# Designing a minibinder for an oak DNA helicase

The target is a DNA 3'-5' helicase from Quercus lobata, possibly a single domain of it.

Target sequence: MLWSSSGIQEVRKEIGSAQPRWSKKLGGFRARSGTIVLPSGAGKSLVGVSAACRIKSSCLCLATNAVSVNQWAFQFRLWSTIREDQICRFTSDSKERFRDNAGVVVTTYNMVAFGGKRSEESEKIIEEIRNREWGLLLMDEVHVVPTHMFRKVISISKSHCKLGLTATLVREDERITDLKFLIGPKLYEAN

Starting binder: METTREVFERLIREARSAQELVLIFGYLVADMLLGGDDPDFDDEARAALYRRYIERARELRRQQ

Folding the sequences together gives this model.
Amino acid sequence: MLWSSSGIQEVRKEIGSAQPRWSKKLGGFRARSGTIVLPSGAGKSLVGVSAACRIKSSCLCLATNAVSVNQWAFQFRLWSTIREDQICRFTSDSKERFRDNAGVVVTTYNMVAFGGKRSEESEKIIEEIRNREWGLLLMDEVHVVPTHMFRKVISISKSHCKLGLTATLVREDERITDLKFLIGPKLYEAN
Amino acid sequence: METTREVFERLIREARSAQELVLIFGYLVADMLLGGDDPDFDDEARAALYRRYIERARELRRQQ
């Protein structure tokens, strides 16, 4: 059970019981990707946690800094039944080992996209990330992340679904265009 | 037996807090990403559910 309320459990039971459709051989079902624009305080993290729980495959969650990594890990603990040992942080200060079980790795764009020499411990974790087929690549604050960093993250992590989250698609329309090509179209924008 | 759309409609209608409603919306977002195989739960049905989600969110704010 991934959720804490009876109403949310019923949604999971009724619509989430089947294997993800992207694994089917038949039909035109394909994994999609997209971006959600929600203002601060509108439940952006809850949308992310809920989506990860619905997909039920391993989730790679990317944040901009270690503080946000800790906050995402806390939100996953608060709003899901994912066990604490299935929520792994990968930062300079926390190099928790991802297991072969379904679960969540929460890390930063810099930890994954860094092109320089890593410690032996970090190299092992990066190789584990590269070798796993992720159900969801959950990307926070996509409006502030440079295009080259997205390219590196997407090249390193193989994912079926990609979901970008942002508080705003501010004055830089070129960044919005880049997001459409790299992640996918805007699925929803709150006003 | 309820269809997928009917389940979502009921859950949105019965949501008692903004937090419950946001979690239901996250499930809807995830279903859009997965592409679904229910012929009655297409993109038009998802758009209708999105409109109901927005309206329900407004109702809950007015009740506070």

All structures and binding outcomes here are computed predictions, not measurements.

## Helix 2 and the target's strands

Does valine in place of Ile24, with isoleucine in place of Leu33, strengthen predicted binding over the reference, the best design so far? The binder's Ile24 has no steady contact. Leu33 packs against target Ser33, Cys161 and Leu163, and its backbone hydrogen-bonds to that of target Arg32.

Result: No, predicted binding weakens, and the starting binder remains the reference. The model cannot place the variant reliably. Both replacements branch near the backbone, which may suit a helix less well.

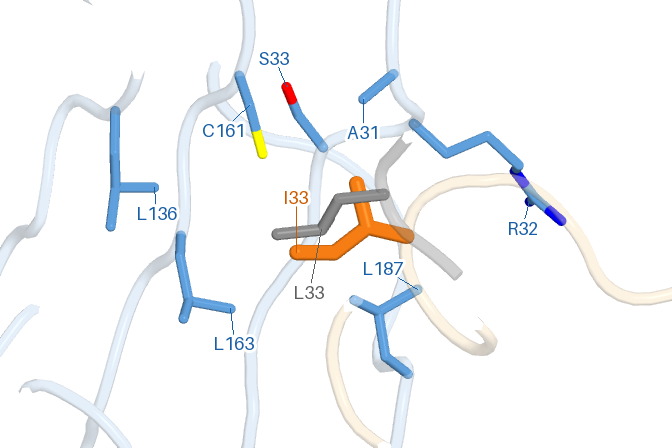
Isoleucine in place of Leu33 near target Arg32, Cys161 and Leu163, with the old side chain gray, the new one orange and target residues blue. Throughout, dashed lines are the polar contacts of just the one model drawn; some don't hold up in repeat predictions, and the text doesn't count them.

Is predicted binding gained or reduced with tyrosine in place of Glu20, arginine in place of Leu23 and phenylalanine in place of Leu33? Glu20 has no lasting partner. Leu23 packs against target Ile8 and Leu46 and makes a backbone hydrogen bond to Ser50.

Result: Reduced, with no dependable pose. Arginine may sit poorly among nonpolar neighbours, but no mutation is tested alone.

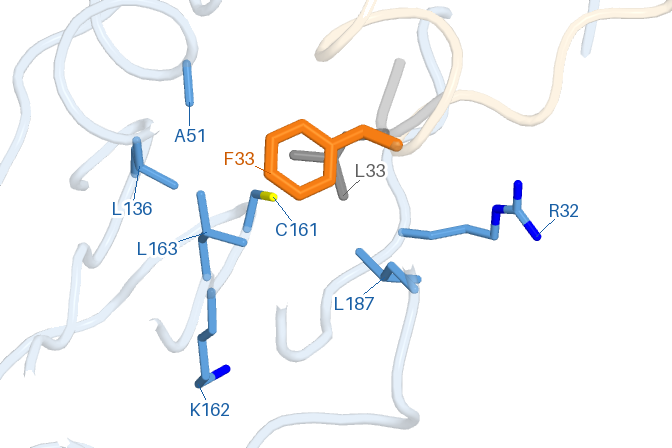
Phenylalanine in place of Leu33, with target Arg32, Cys161 and Leu163.

Should glutamate alone in place of Leu33, the residue lying against target Cys161 and Leu163, be expected to bind worse than the reference?

Result: Yes, far worse in the prediction, and its placement is uncertain. This largely nonpolar patch probably cannot repay the cost of stripping water from a charge.

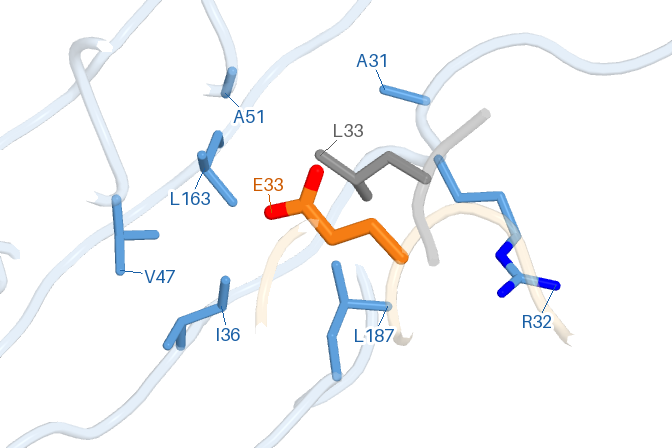
Glutamate in place of Leu33, with target Arg32, Ile36 and Leu163.

## Contacts across the binder's helices

Is valine in place of Phe8, which rests on target Ile15 from helix 1, harmful or helpful to the modelled complex?

Result: Harmful. No trustworthy pose emerges, perhaps because valine is too short to cover Ile15 as the ring does.

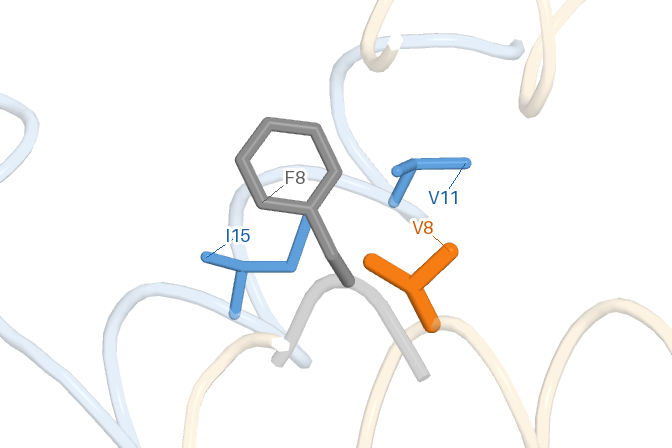
Valine in place of Phe8, with target Val11 and Ile15.

Does predicted binding strengthen with isoleucine in place of Val29, phenylalanine in place of Leu33 and serine in place of Tyr50? Val29 joins Leu33 on target Leu163 and also touches Ile36. Tyr50, in helix 3, packs against target Tyr188.

Result: No, predicted binding weakens and the docking is unresolved. Crowding around target Leu163 and loss of the tyrosine ring are both plausible causes.

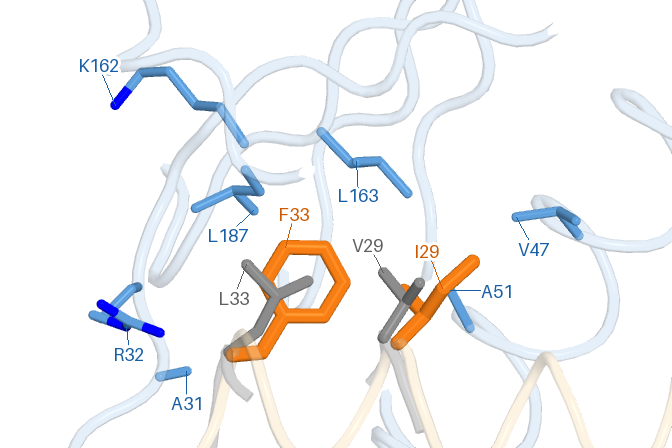
Phenylalanine in place of Leu33 and isoleucine in place of Val29, with target Val47, Ala51 and Leu163.

Is predicted binding gained or reduced with isoleucine in place of Leu23 and phenylalanine in place of Leu33? These leucines meet target Ile8 and Leu46, and Cys161 and Leu163, respectively.

Result: Reduced, without a settled pose. Both replacements are nonpolar, so shape may matter at one or both sites.

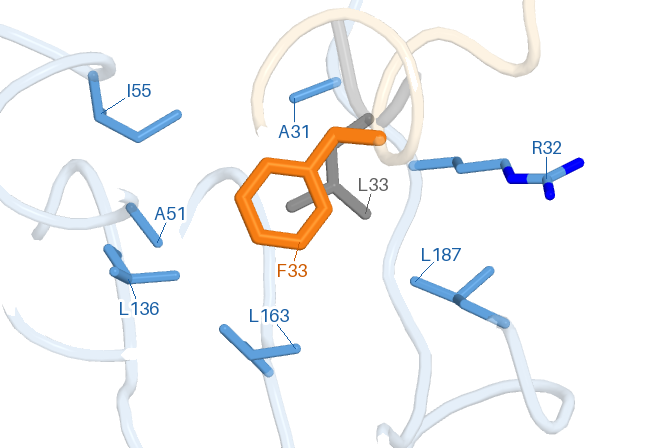
Phenylalanine in place of Leu33, with target Arg32, Ile55 and Leu163.

Should histidine in place of Gly26, with leucine in place of Tyr27, be expected to bind worse than the reference? Gly26 grazes target Val47, Ser50 and Ala51. Tyr27 packs against target Val11, Arg12, Ile15 and Arg54, with a backbone hydrogen bond to Ser50.

Result: Yes, the prediction is far worse, and the binder finds no reliable position. The pair adds bulk where space seems scarce and removes a well-connected ring; either could be responsible.

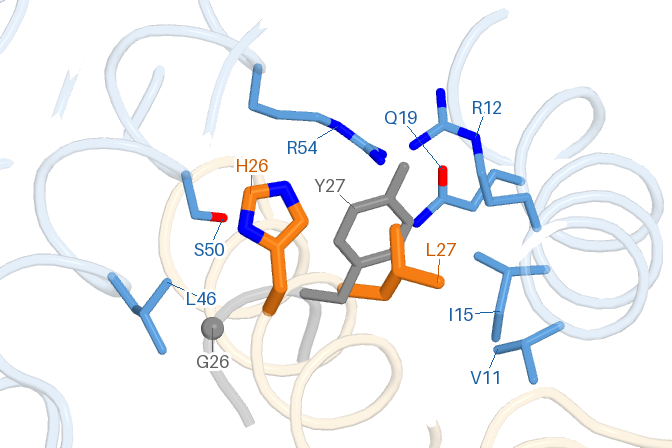
Leucine in place of Tyr27 and histidine in place of Gly26, with target Val11, Ile15, Ser50 and Arg54.

Is phenylalanine in place of both Leu23 and Leu33, with isoleucine in place of Tyr50, harmful or helpful to the modelled complex? The leucines occupy the target's Ile8 and Leu163 patches, while Tyr50 meets its Tyr188.

Result: Harmful, leaving the pose in doubt. Every design with Phe33 has fared worse, which suggests a poor fit, though other mutations always accompany it.

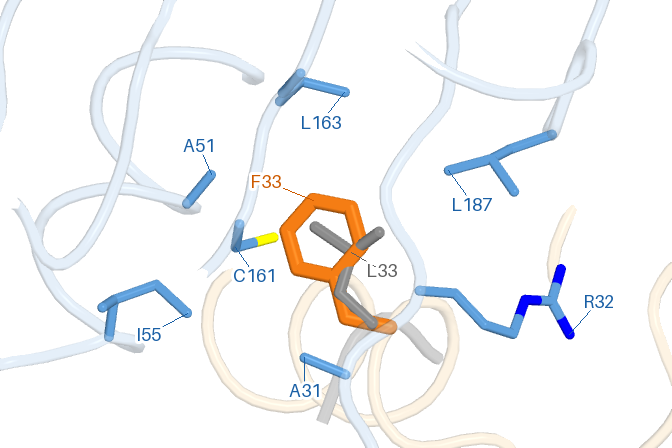
Phenylalanine in place of Leu33, with target Arg32, Cys161 and Leu163.

Does predicted binding strengthen with valine in place of Phe8, phenylalanine in place of Gln19 and valine in place of Asp37? Phe8 touches target Ile15, Gln19 lies against target Trp79, and Asp37, in a loop, has no regular contact.

Result: No, predicted binding weakens, with no clear pose. Val8 is already unfavorable alone, so little can be concluded about the other two.

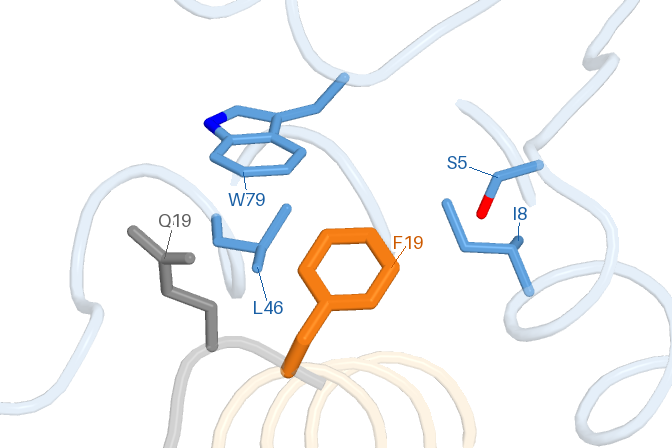
Phenylalanine in place of Gln19, with target Ile8, Leu46 and Trp79.

## The middle of helix 2

Is predicted binding gained or reduced with asparagine alone in place of Gly26, which skims target Val47, Ser50 and Ala51?

Result: Greatly reduced, and the model cannot settle on a complex. Glycine's light contact may reflect a gap too narrow for a side chain.

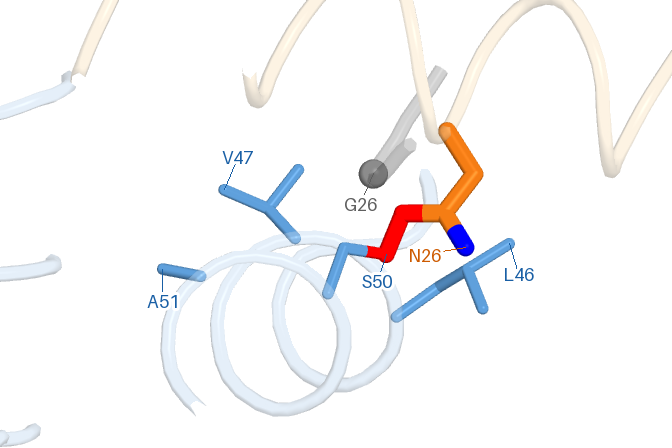
Asparagine in place of Gly26, with target Val47, Ser50 and Ala51.

Should nonpolar leucine in place of Gly26, facing the same target helix, be expected to bind worse than the reference?

Result: Yes, far worse by prediction, again without a credible pose. Polar and nonpolar replacements both fare badly, pointing to size as the likely problem.

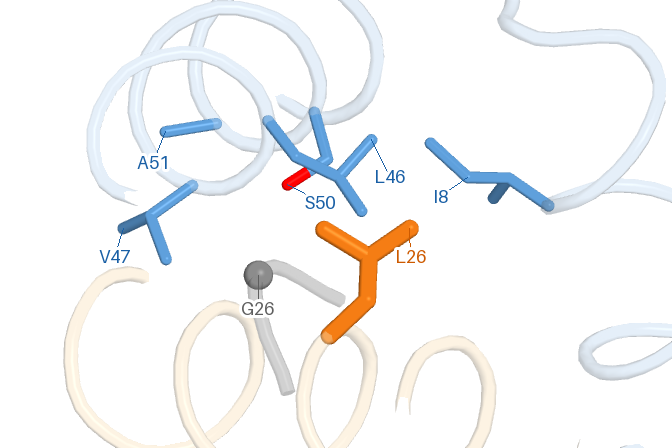
Leucine in place of Gly26, with target Leu46, Val47, Ser50 and Ala51.

Is glycine in place of Ala30, which packs against target Ala51 and Arg54, harmful or helpful to the modelled complex?

Result: Very helpful, and this design becomes the reference. Gly30 only brushes target Ala51, Arg54 and Ile55. However, the binder's Gly26 gains a backbone hydrogen bond with target Ala51, Asp31 now packs on target Arg54, and Met32 reaches target Leu187. Glycine usually destabilizes a helix, but here losing a methyl group probably lets the two helices nestle closer.

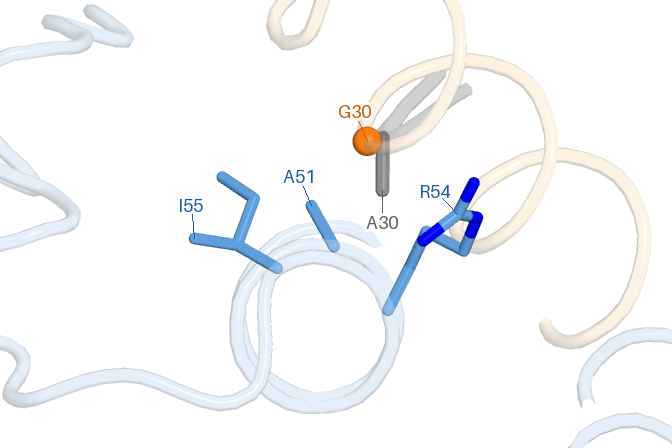
Glycine in place of Ala30, with target Ala51, Arg54 and Ile55.

Does phenylalanine in place of Tyr27, with asparagine in place of Gly35, strengthen predicted binding over the Gly30 reference? Tyr27 lies against target Val11, Arg12, Ile15 and Arg54, while Gly35, in the loop, just reaches target Arg30.

Result: Yes, stronger binding is predicted, and both mutations carry forward. Phe27 gives up target Ile15 but adds packing on Ile8, Ser50 and Cys53, while Asn35 lightly touches target Arg54. The binder's first two residues also engage target Gln19. A ring without a hydroxyl may suit this partly nonpolar site, though the credit cannot be divided.

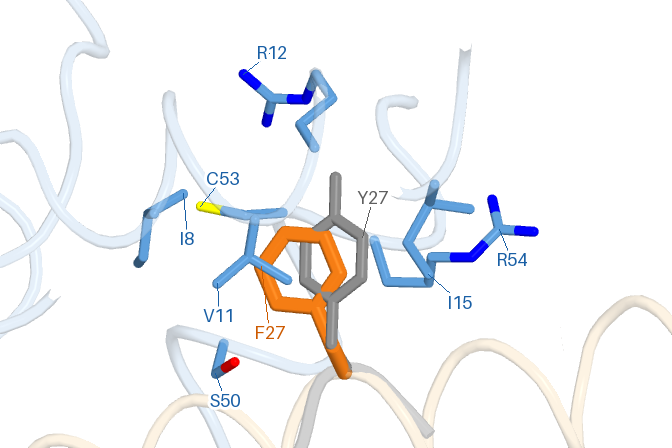
Phenylalanine in place of Tyr27, with target Ile8, Val11, Arg12, Cys53 and Arg54.

Is predicted binding gained or reduced with aspartate in place of Gly30 and asparagine in place of Asp38? Gly30 skirts target Ala51, Arg54 and Ile55, and Asp38 makes only faint contact with target Arg21.

Result: Sharply reduced, with no reliable pose, so the reference stands. Where even alanine seems too big, aspartate probably crowds the helices despite the positive target Arg54 nearby. Losing Asp38's charge could also contribute.

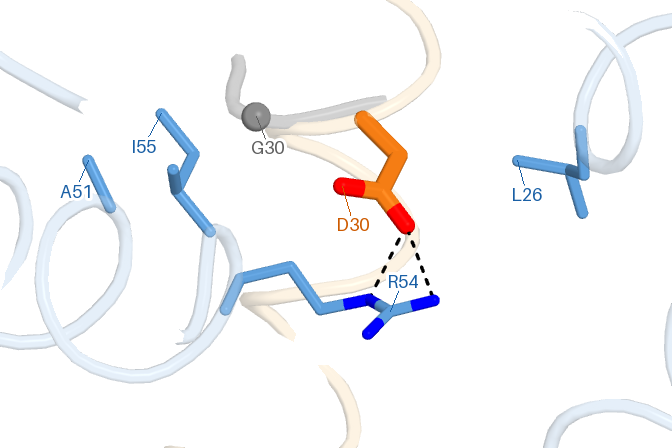
Aspartate in place of Gly30, with target Ala51, Arg54 and Ile55.

## Helix 1, the start of helix 2 and the loop

Should tyrosine in place of Phe8, phenylalanine in place of Val22 and proline in place of Gly36 be expected to bind worse than the reference? Phe8 covers target Ile15, Val22 meets target Gly43 and Leu46, and Gly36 makes a backbone hydrogen bond to target Arg32.

Result: No, this design is predicted to bind better, and all three are kept. Tyr8 retains target Ile15, and Phe22 extends its packing to target Ala42. Pro36 packs against target Arg30 and Arg32, with a backbone hydrogen bond to Arg30.

The pose shifts. The binder's Asp43 forms a salt bridge with target Arg30, and Tyr50 hydrogen-bonds to the backbone of target Val37. In exchange, some packing is lost, including Phe25 on target Tyr188, and the binder's Arg46 comes near the like-charged Arg30. Fuller packing and a stiffer loop may both help, but neither is isolated.

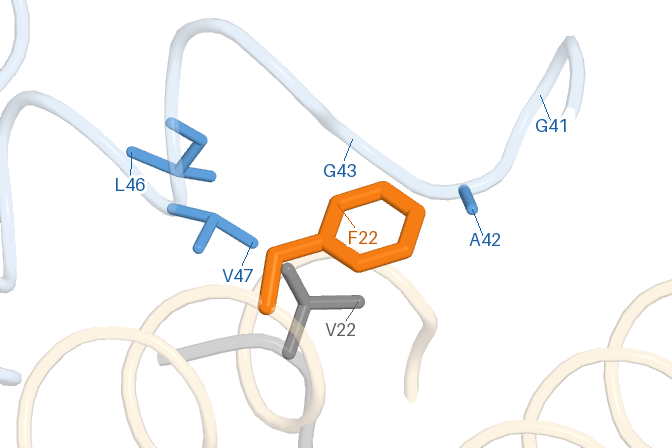
Phenylalanine in place of Val22, with target Ala42, Gly43 and Leu46.

## The whole interface

This last design is the best overall, with a confidently modelled interface and far better predicted binding than the start. It carries Tyr8, Phe22, Phe27, Gly30, Asn35 and Pro36.

Final binder: METTREVYERLIREARSAQELFLIFGFLVGDMLLNPDDPDFDDEARAALYRRYIERARELRRQQ

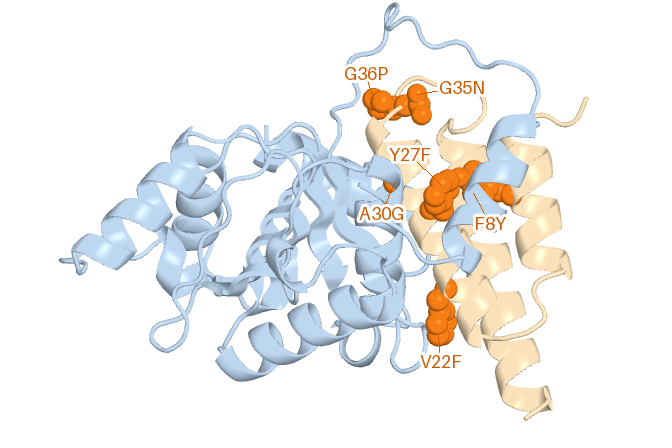
The final complex, with the target pale blue, the binder pale orange and side chains that differ from the start as orange spheres.

The predictions favor a binder whose helix 2 lies close against the target helix bearing Ala51. The clearest preference is for glycine at binder positions 26 and 30, where every larger residue tried belongs to a poorer design.

Around these, the predictions favor nonpolar packing: Leu23 on target Ile8 and Leu46, Val29 and Leu33 on target Leu163, and an aromatic ring at position 8 on target Ile15. Phe22 and Phe27 belong to improved designs, although neither is tested alone. The final model also pairs the binder's Asp31, Asp38 and Asp43 with target arginines, among them Arg21, Arg30 and Arg54.

The predictions argue against added bulk at binder positions 26 and 30, glutamate at 33, valine at 8 and, less certainly, phenylalanine at 33.